Mutational refinement of a minibinder against a Cytophagales helix-turn-helix protein

The starting design was a 70-residue, three-helix minibinder that laid its first helix across a largely hydrophobic face of the target, a helix-turn-helix protein from Cytophagales. All structures and binding effects described here were computed, not measured.

Target sequence: MPFRLWLVFLQGISLLELMEDKEIITAYGKLLKEYRERLNLSQEALADLIDSHPTHISRLENGHKQPTLVTIFKLAAALDLKPEGYIKAISESLRKE

Starting binder sequence: SSTRIKYGLALLAAFSLIDDPEVRKKITKAIELAEKSDDDDDDDDDLPPEVQKAAEEALEAAKKVFAKLA

In silico complex, binder last:
Amino acid sequence: MPFRLWLVFLQGISLLELMEDKEIITAYGKLLKEYRERLNLSQEALADLIDSHPTHISRLENGHKQPTLVTIFKLAAALDLKPEGYIKAISESLRKE
Amino acid sequence: SSTRIKYGLALLAAFSLIDDPEVRKKITKAIELAEKSDDDDDDDDDLPPEVQKAAEEALEAAKKVFAKLA
């Protein structure tokens, strides 16, 4: 494990602890949509991969629902989300706020 | 109040970056406990106390691994 990745992880965790829940939920949904679209998946296709419904994916992407711990892990597996990427992207999207 | 999304993202990052089997076991335990209370439409910001405790223990173990590598 490169030392710099560990520092980014620790800094990312600290930043998340300081952020408002609504800000994190909104940023997560936006990144979820970006990753889904990069893989050319419809909301229905992604929902099928995690045994859910396309309205659930839509609500997550629009920031209308907070994902559960289990949903976060299922989506990460389905989209191959890498922590160094999404933690950095979330923190950057919210640094102006 | 602490929220599920903060714990979920932190646990996912630790699970992805740490190979330590005891840390990964603690994370898996927290997810298993969460699965028992999980549903599709949950607006509650708080984790059940037992899930929150398991998540905090996993993250503390992860932080100790990082401290040894520093």

In binder helix 1, Ile5 and Leu9 lay against target Tyr28, while Leu11, Leu12 and Phe15 gathered around target Phe73. Binder Lys6 formed a salt bridge with target Asp21, and binder Arg4 hydrogen-bonded to target Gln66. Helix 2 covered target Leu69 and Phe73, an acidic loop passed target Lys65, and helix 3 rested on target Trp6. Each step introduced mutations into the current lead, the best binder so far.

1. The predicted binding verdict for p.Arg4Gln/p.Asp45Pro was steady, and the starting design remained the current lead. Binder Gln4 stayed against target Gln66 and Thr68 but exchanged hydrogen bonding with Gln66 for a bond to the target Leu69 backbone. The proline also gave up a bond to Gln66, suggesting that these bonds were dispensable or compensated.

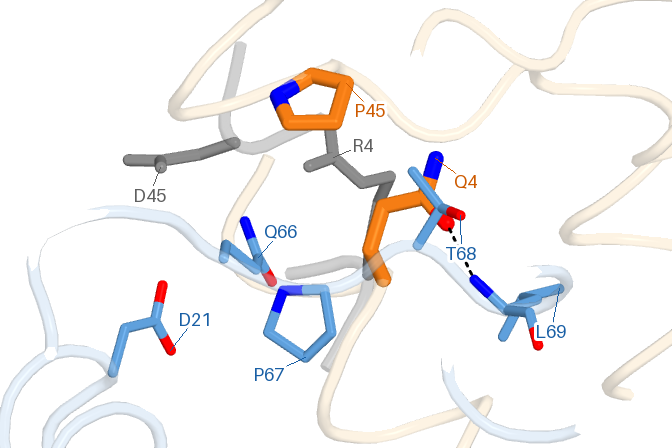
The p.Arg4Gln/p.Asp45Pro mutations near target Gln66, Thr68 and Leu69, with old side chains gray, new ones orange and target residues blue. These views use one predicted model apiece and draw its polar contacts as dashes; the text goes by what most predictions agree on, which may be fewer bonds.

2. Computationally, the binder carrying p.Ser1Tyr/p.Arg4Gln/p.Leu11Lys/p.Asp38Phe bound far less favorably than the current lead. It could not be placed reliably on the target. Binder Leu11 had touched target Leu69 and Phe73, so a charge in that nonpolar patch was a plausible cause, though not an isolated one.

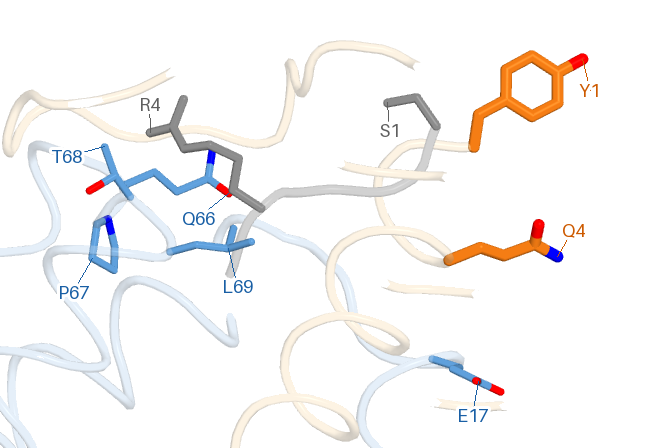
The p.Ser1Tyr/p.Arg4Gln mutations overlaid on the earlier pose, with target Glu17 and Gln66 to Leu69.

3. For the p.Asp39Gln/p.Val65Met/p.Phe66Met/p.Leu69Lys variant, predicted affinity held steady, and the lead was unchanged. Binder positions 65 and 69 lost contact with target Trp6, whereas Met66 still covered target Trp6 and Phe9. New hydrogen bonds from binder Asp41 to target Thr68 and Thr71 may have offset the loss.

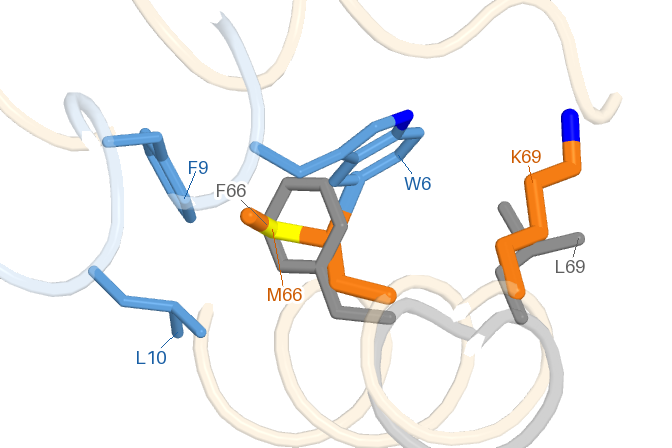
The p.Phe66Met/p.Leu69Lys mutations beside target Trp6, Phe9 and Leu10.

4. With p.Ala10Met/p.Asp38Glu, the computed verdict was improved binding, and this variant became the current lead. Binder Met10 settled against target Ile13, which alanine had only grazed. Binder Glu38 reached target Thr68 and hydrogen-bonded to the target Leu69 backbone, where aspartate had made no lasting contact. Greater reach probably helped, at either site or both.

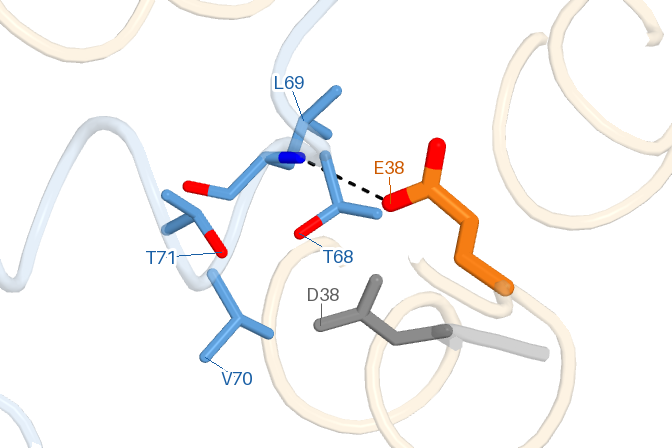
The p.Asp38Glu mutation beside target Thr68 to Thr71.

5. The binder carrying p.Leu11Arg/p.Asp45Asn was predicted to bind much less favorably than the current lead. No dependable binding mode emerged. Since binder Asp45 had been replaced without penalty in step 1, the likelier cause was the charged arginine replacing a leucine that lay against target Phe73.

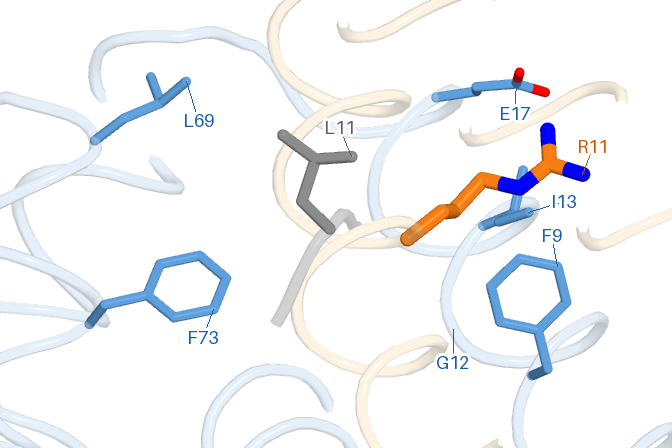
The p.Leu11Arg mutation overlaid on the earlier pose, with target Phe9, Ile13, Leu69 and Phe73.

6. For p.Leu17Met/p.Phe66Met, modelled affinity stayed level, and the lead was kept. Binder Met17 preserved contacts with target Leu5, Phe9 and Pro83 and added Val8. Binder Met66 gained target Met1 and bonded through its backbone to target Trp6. This patch apparently accepted flexible hydrophobic replacements without rewarding the extra contacts.

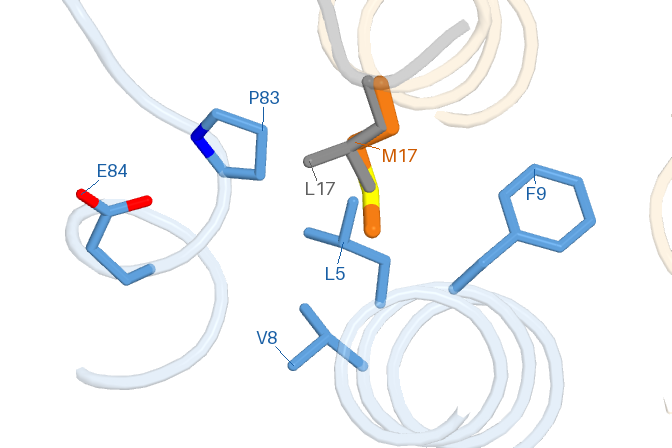
The p.Leu17Met mutation among target Leu5, Val8, Phe9 and Pro83.

7. The predicted verdict on p.Leu11Tyr/p.Glu35Asp/p.Asp41Ala/p.Lys63Glu was sharply worsened binding. The arrangement of the complex became uncertain. Tyrosine may have been too bulky or polar for the place of binder Leu11 beside target Phe73, although shortening binder Glu35, which had touched target Val70, or the other changes could have contributed.

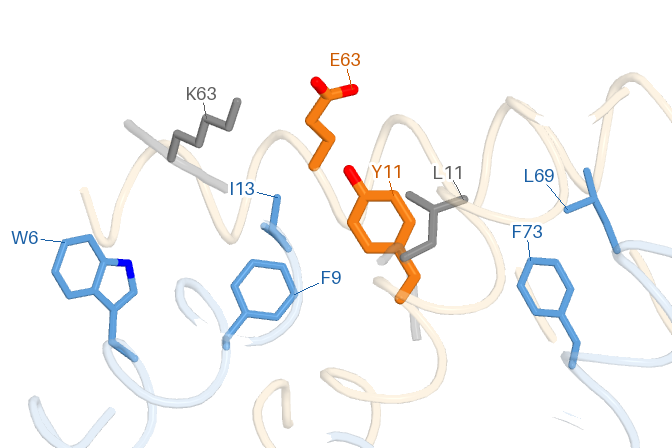
The p.Leu11Tyr/p.Lys63Glu mutations with target Phe9, Ile13, Leu69 and Phe73.

8. Computationally, the p.Lys6Glu/p.Leu12Arg binder compared very unfavorably with the current lead. It found no well-defined position. Either mutation could have been responsible: glutamate replaced the salt bridge to target Asp21 with a like charge, and arginine brought charge to the hydrophobic site formed by target Phe73, Ala76 and Tyr86.

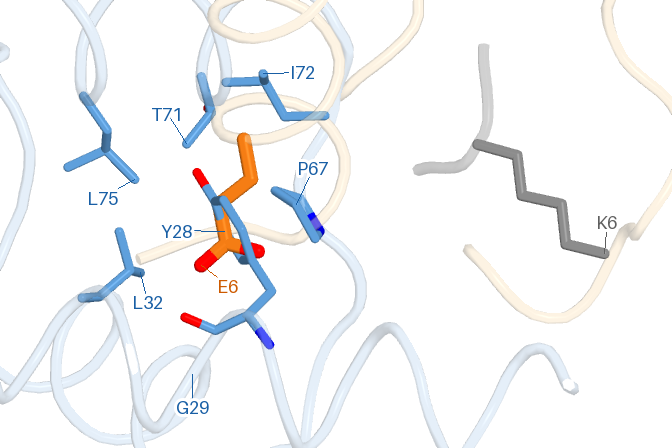
The p.Lys6Glu mutation overlaid on the earlier pose, with target Tyr28, Pro67 and Ile72.

9. For the p.Ile31Val/p.Phe66Met variant, expected affinity was about the same, so the lead stood. The shorter binder Val31 lost target Leu69 but retained Phe73, while binder Met66 added target Leu5 to its aromatic neighbors. These changes were presumably minor or offset each other.

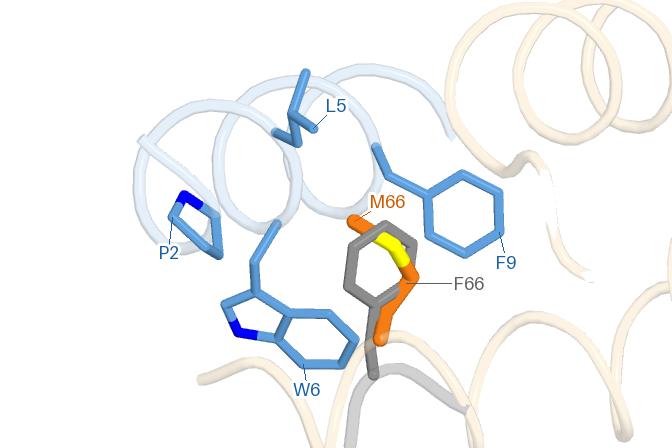
The p.Phe66Met mutation near target Pro2, Leu5, Trp6 and Phe9.

10. With p.Arg4Thr/p.Leu12Phe/p.Ser16Pro/p.Lys63Ser, the modelled verdict was greatly worsened binding. Binder Phe12 extended to target Leu81, Lys82 and Pro83, yet the backbones of binder Leu9 and Ala13 lost their hydrogen bonds to target Tyr86, and binder Thr4 lost target Gln66. The larger ring may have displaced helix 1, or proline, lacking an amide hydrogen, may have distorted it.

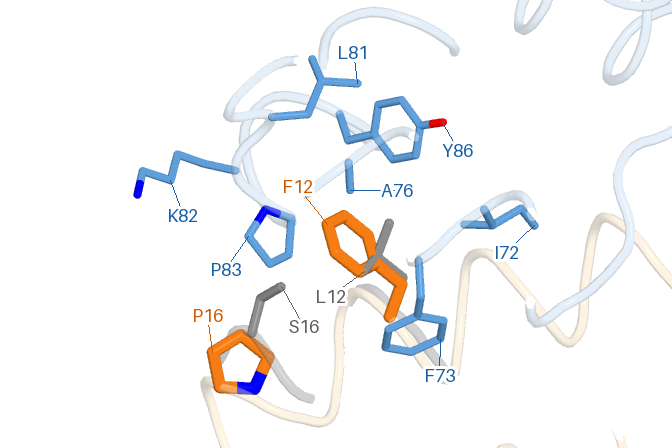
The p.Leu12Phe/p.Ser16Pro mutations among target Phe73, Ala76, Pro83 and Tyr86.

11. The binder carrying p.Gly8Ala/p.Glu38Ser was computed to bind less favorably than the current lead. Binder Ala8 gained contact with target Leu69 and Ile72, but binder Ser38 no longer reached target Thr68 or the Leu69 backbone, and binder Asp40 and Leu47 also lost contacts. A loosened loop or crowding by the new methyl group could explain the decline.

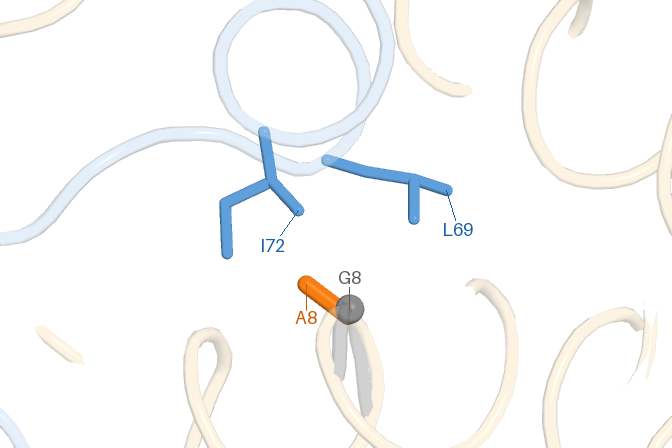
The p.Gly8Ala mutation beside target Leu69 and Ile72.

12. For p.Lys6Arg/p.Asp40Asn, predicted affinity held steady, and neither mutation was adopted. Binder Arg6 kept the salt bridge to target Asp21 and the bond to the target Met19 backbone, suggesting that either long cation could serve. Binder Asn40 relinquished target His56, Thr68 and Thr71 at no evident net cost.

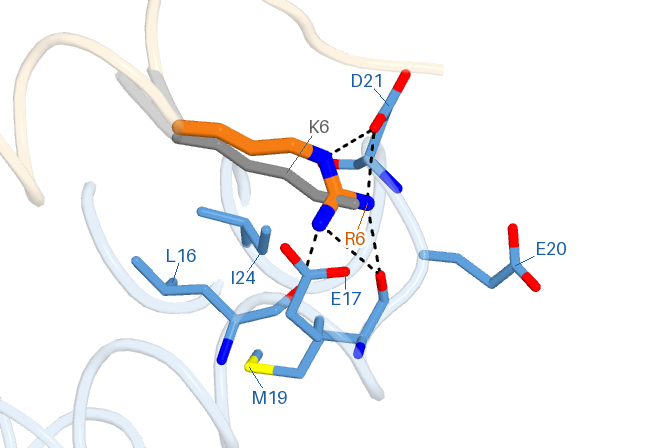
The p.Lys6Arg mutation near target Leu16, Met19, Asp21 and Ile24.

13. The computed verdict for p.Lys6Val/p.Ala14Phe was much weaker binding. No trustworthy complex was obtained. Valine could not reproduce the lysine's polar bonds to target Asp21 and Met19, and phenylalanine may have crowded target Phe9, which binder Ala14 had already touched.

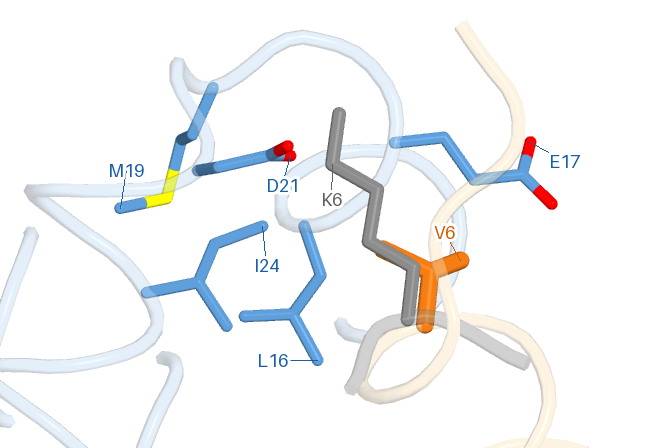
The p.Lys6Val mutation with target Met19, Asp21 and Ile24.

14. Computationally, the binder carrying p.Thr3Ile/p.Arg4Ser/p.Met10Ala/p.Leu69Phe bound unfavorably compared with the current lead. Restoring binder Ala10 largely removed the contact with target Ile13, binder Ser4 shifted from target Gln66 to the Pro67 backbone, and binder Glu38 lost its bond to target Leu69. Binder Phe69 gained target Trp6. The result was consistent with a useful Met10 but did not isolate it.

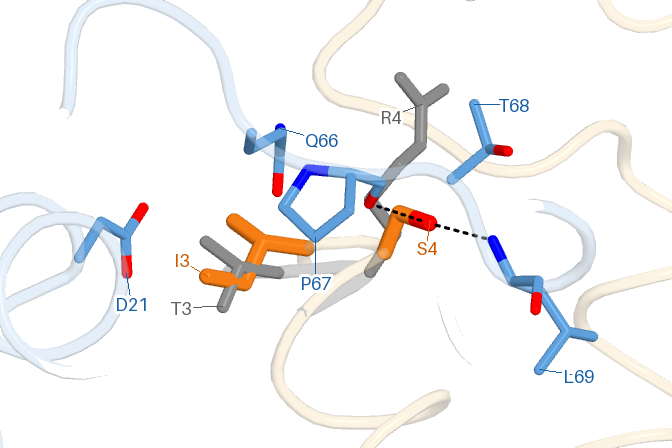
The p.Thr3Ile/p.Arg4Ser mutations near target Asp21, Gln66 and Pro67.

15. For p.Arg4Asn/p.Asp40Pro/p.Asp45Pro/p.Phe66Met, modelled affinity was essentially unchanged, and the lead was retained. Binder Asn4 bonded to the target Leu69 backbone as binder Glu38 ceased to. The prolines removed side-chain hydrogen bonds, but binder Asp43 gained a salt bridge with target Arg59, suggesting that the loop could find alternative partners.

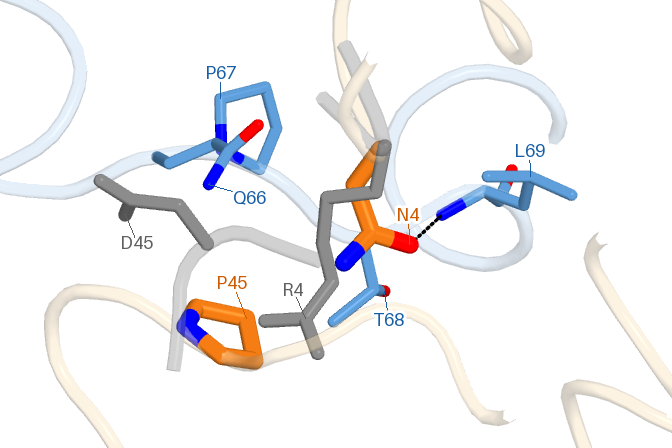
The p.Arg4Asn/p.Asp45Pro mutations beside target Gln66 to Leu69.

16. With p.Arg4Lys/p.Leu12Glu/p.Asp39Ser/p.Asp45Trp, the predicted verdict was severely worsened binding. The binder had no reliable placement. Its positions 4, 39 and 45 had tolerated other substitutions, so suspicion fell on Glu12, whose carboxylate would be costly to bury against target Phe73, Ala76 and Tyr86.

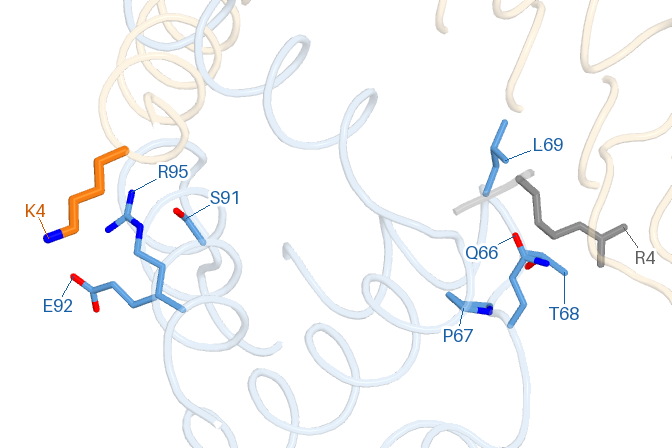
The p.Arg4Lys mutation overlaid on the earlier pose, with target Gln66 to Leu69, Glu92 and Arg95.

17. The p.Arg4Ile/p.Lys6Gln/p.Leu11Ala/p.Leu12Met binder was expected to bind far less favorably than the current lead. Its orientation was unresolved. The mutations removed the charge facing target Asp21 and altered both leucines beside target Phe73, probably weakening several anchors at once.

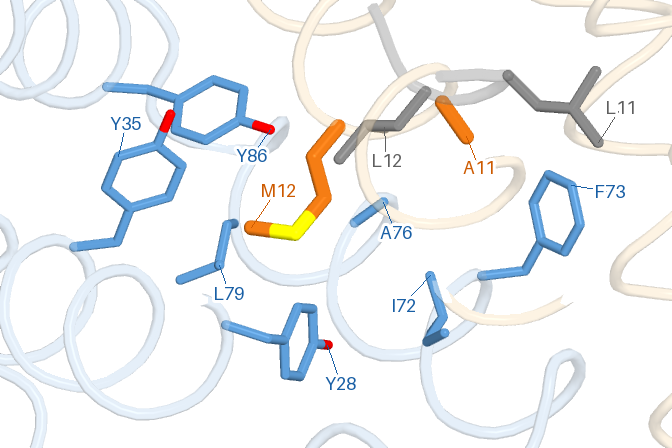
The p.Leu11Ala/p.Leu12Met mutations with target Ile72, Phe73, Ala76 and Tyr86.

18. For the p.Thr3Ser/p.Arg4Gln/p.Ile18Val/p.Phe66Met variant, predicted affinity improved, making it the current lead. Binder Ser3 hydrogen-bonded to target Asp21, which threonine had merely touched, and binder Gln4 took over from Glu38 in bonding to the target Leu69 backbone. Binder Met66 added target Met1 and a backbone bond to target Trp6, while binder Val18 only brushed target Phe9. Gln4 and Met66 had each appeared in neutral variants, so the gain may have required the other mutations or the combination.

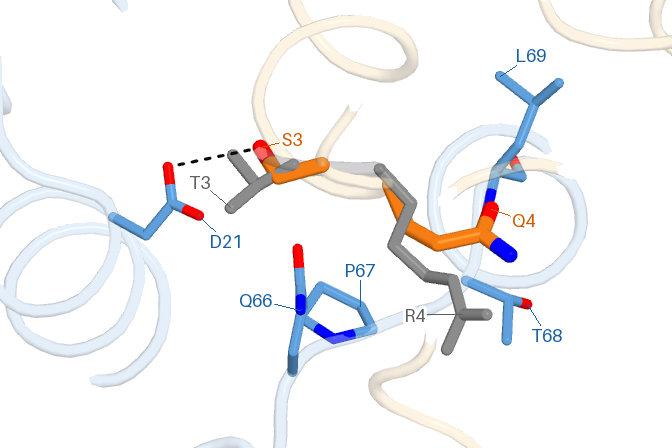
The p.Thr3Ser/p.Arg4Gln mutations near target Asp21, Gln66, Thr68 and Leu69.

19. The computed verdict on p.Val51Phe/p.Ala70Gly was far weaker binding. Binder Phe51 pressed against target Leu69, which valine had scarcely reached, while binder Leu47 lost that contact and Gly70 lost target Trp6. Binder Gln4 and Ile5 also shed some packing. The large ring may have disturbed the helical bundle, but these modest changes did not fully explain the drop.

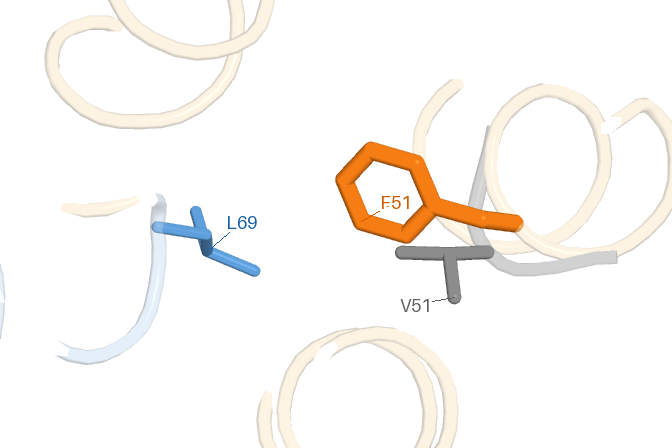
The p.Val51Phe mutation beside target Leu69.

The best design came from step 18 and was predicted to bind far better than the start, with a confidently modelled interface. It carried p.Thr3Ser/p.Arg4Gln/p.Ala10Met/p.Ile18Val/p.Asp38Glu/p.Phe66Met.

Final binder sequence: SSSQIKYGLMLLAAFSLVDDPEVRKKITKAIELAEKSEDDDDDDDDLPPEVQKAAEEALEAAKKVMAKLA

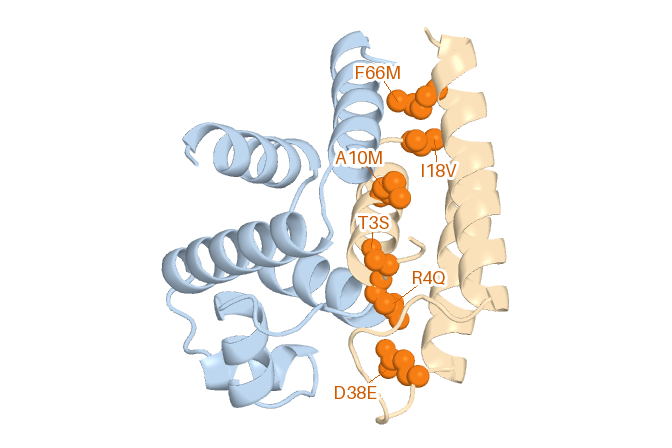
The final complex, with the target pale blue, the binder pale orange and side chains differing from the start as orange spheres.

Overall, the predictions favored an interface carried by binder helix 1, with leucines at positions 11 and 12 against target Phe73 and lysine or arginine at position 6 facing target Asp21. Every variant departing from that pattern fared far worse, though always with other mutations present. Binder Ile5 and Leu9 made broad hydrophobic contacts but were never varied. The favored combinations added a long nonpolar side chain at position 10 for target Ile13, and hydrogen-bonding residues at positions 3, 4 and 38 for target Asp21 and the Gln66 to Leu69 segment. Binder position 66 accepted phenylalanine or methionine against target Trp6 and Phe9, and much of the acidic loop was permissive. The predictions argued against charge in the hydrophobic center and, less certainly, against proline within helix 1 or added bulk at binder positions 8, 14 and 51.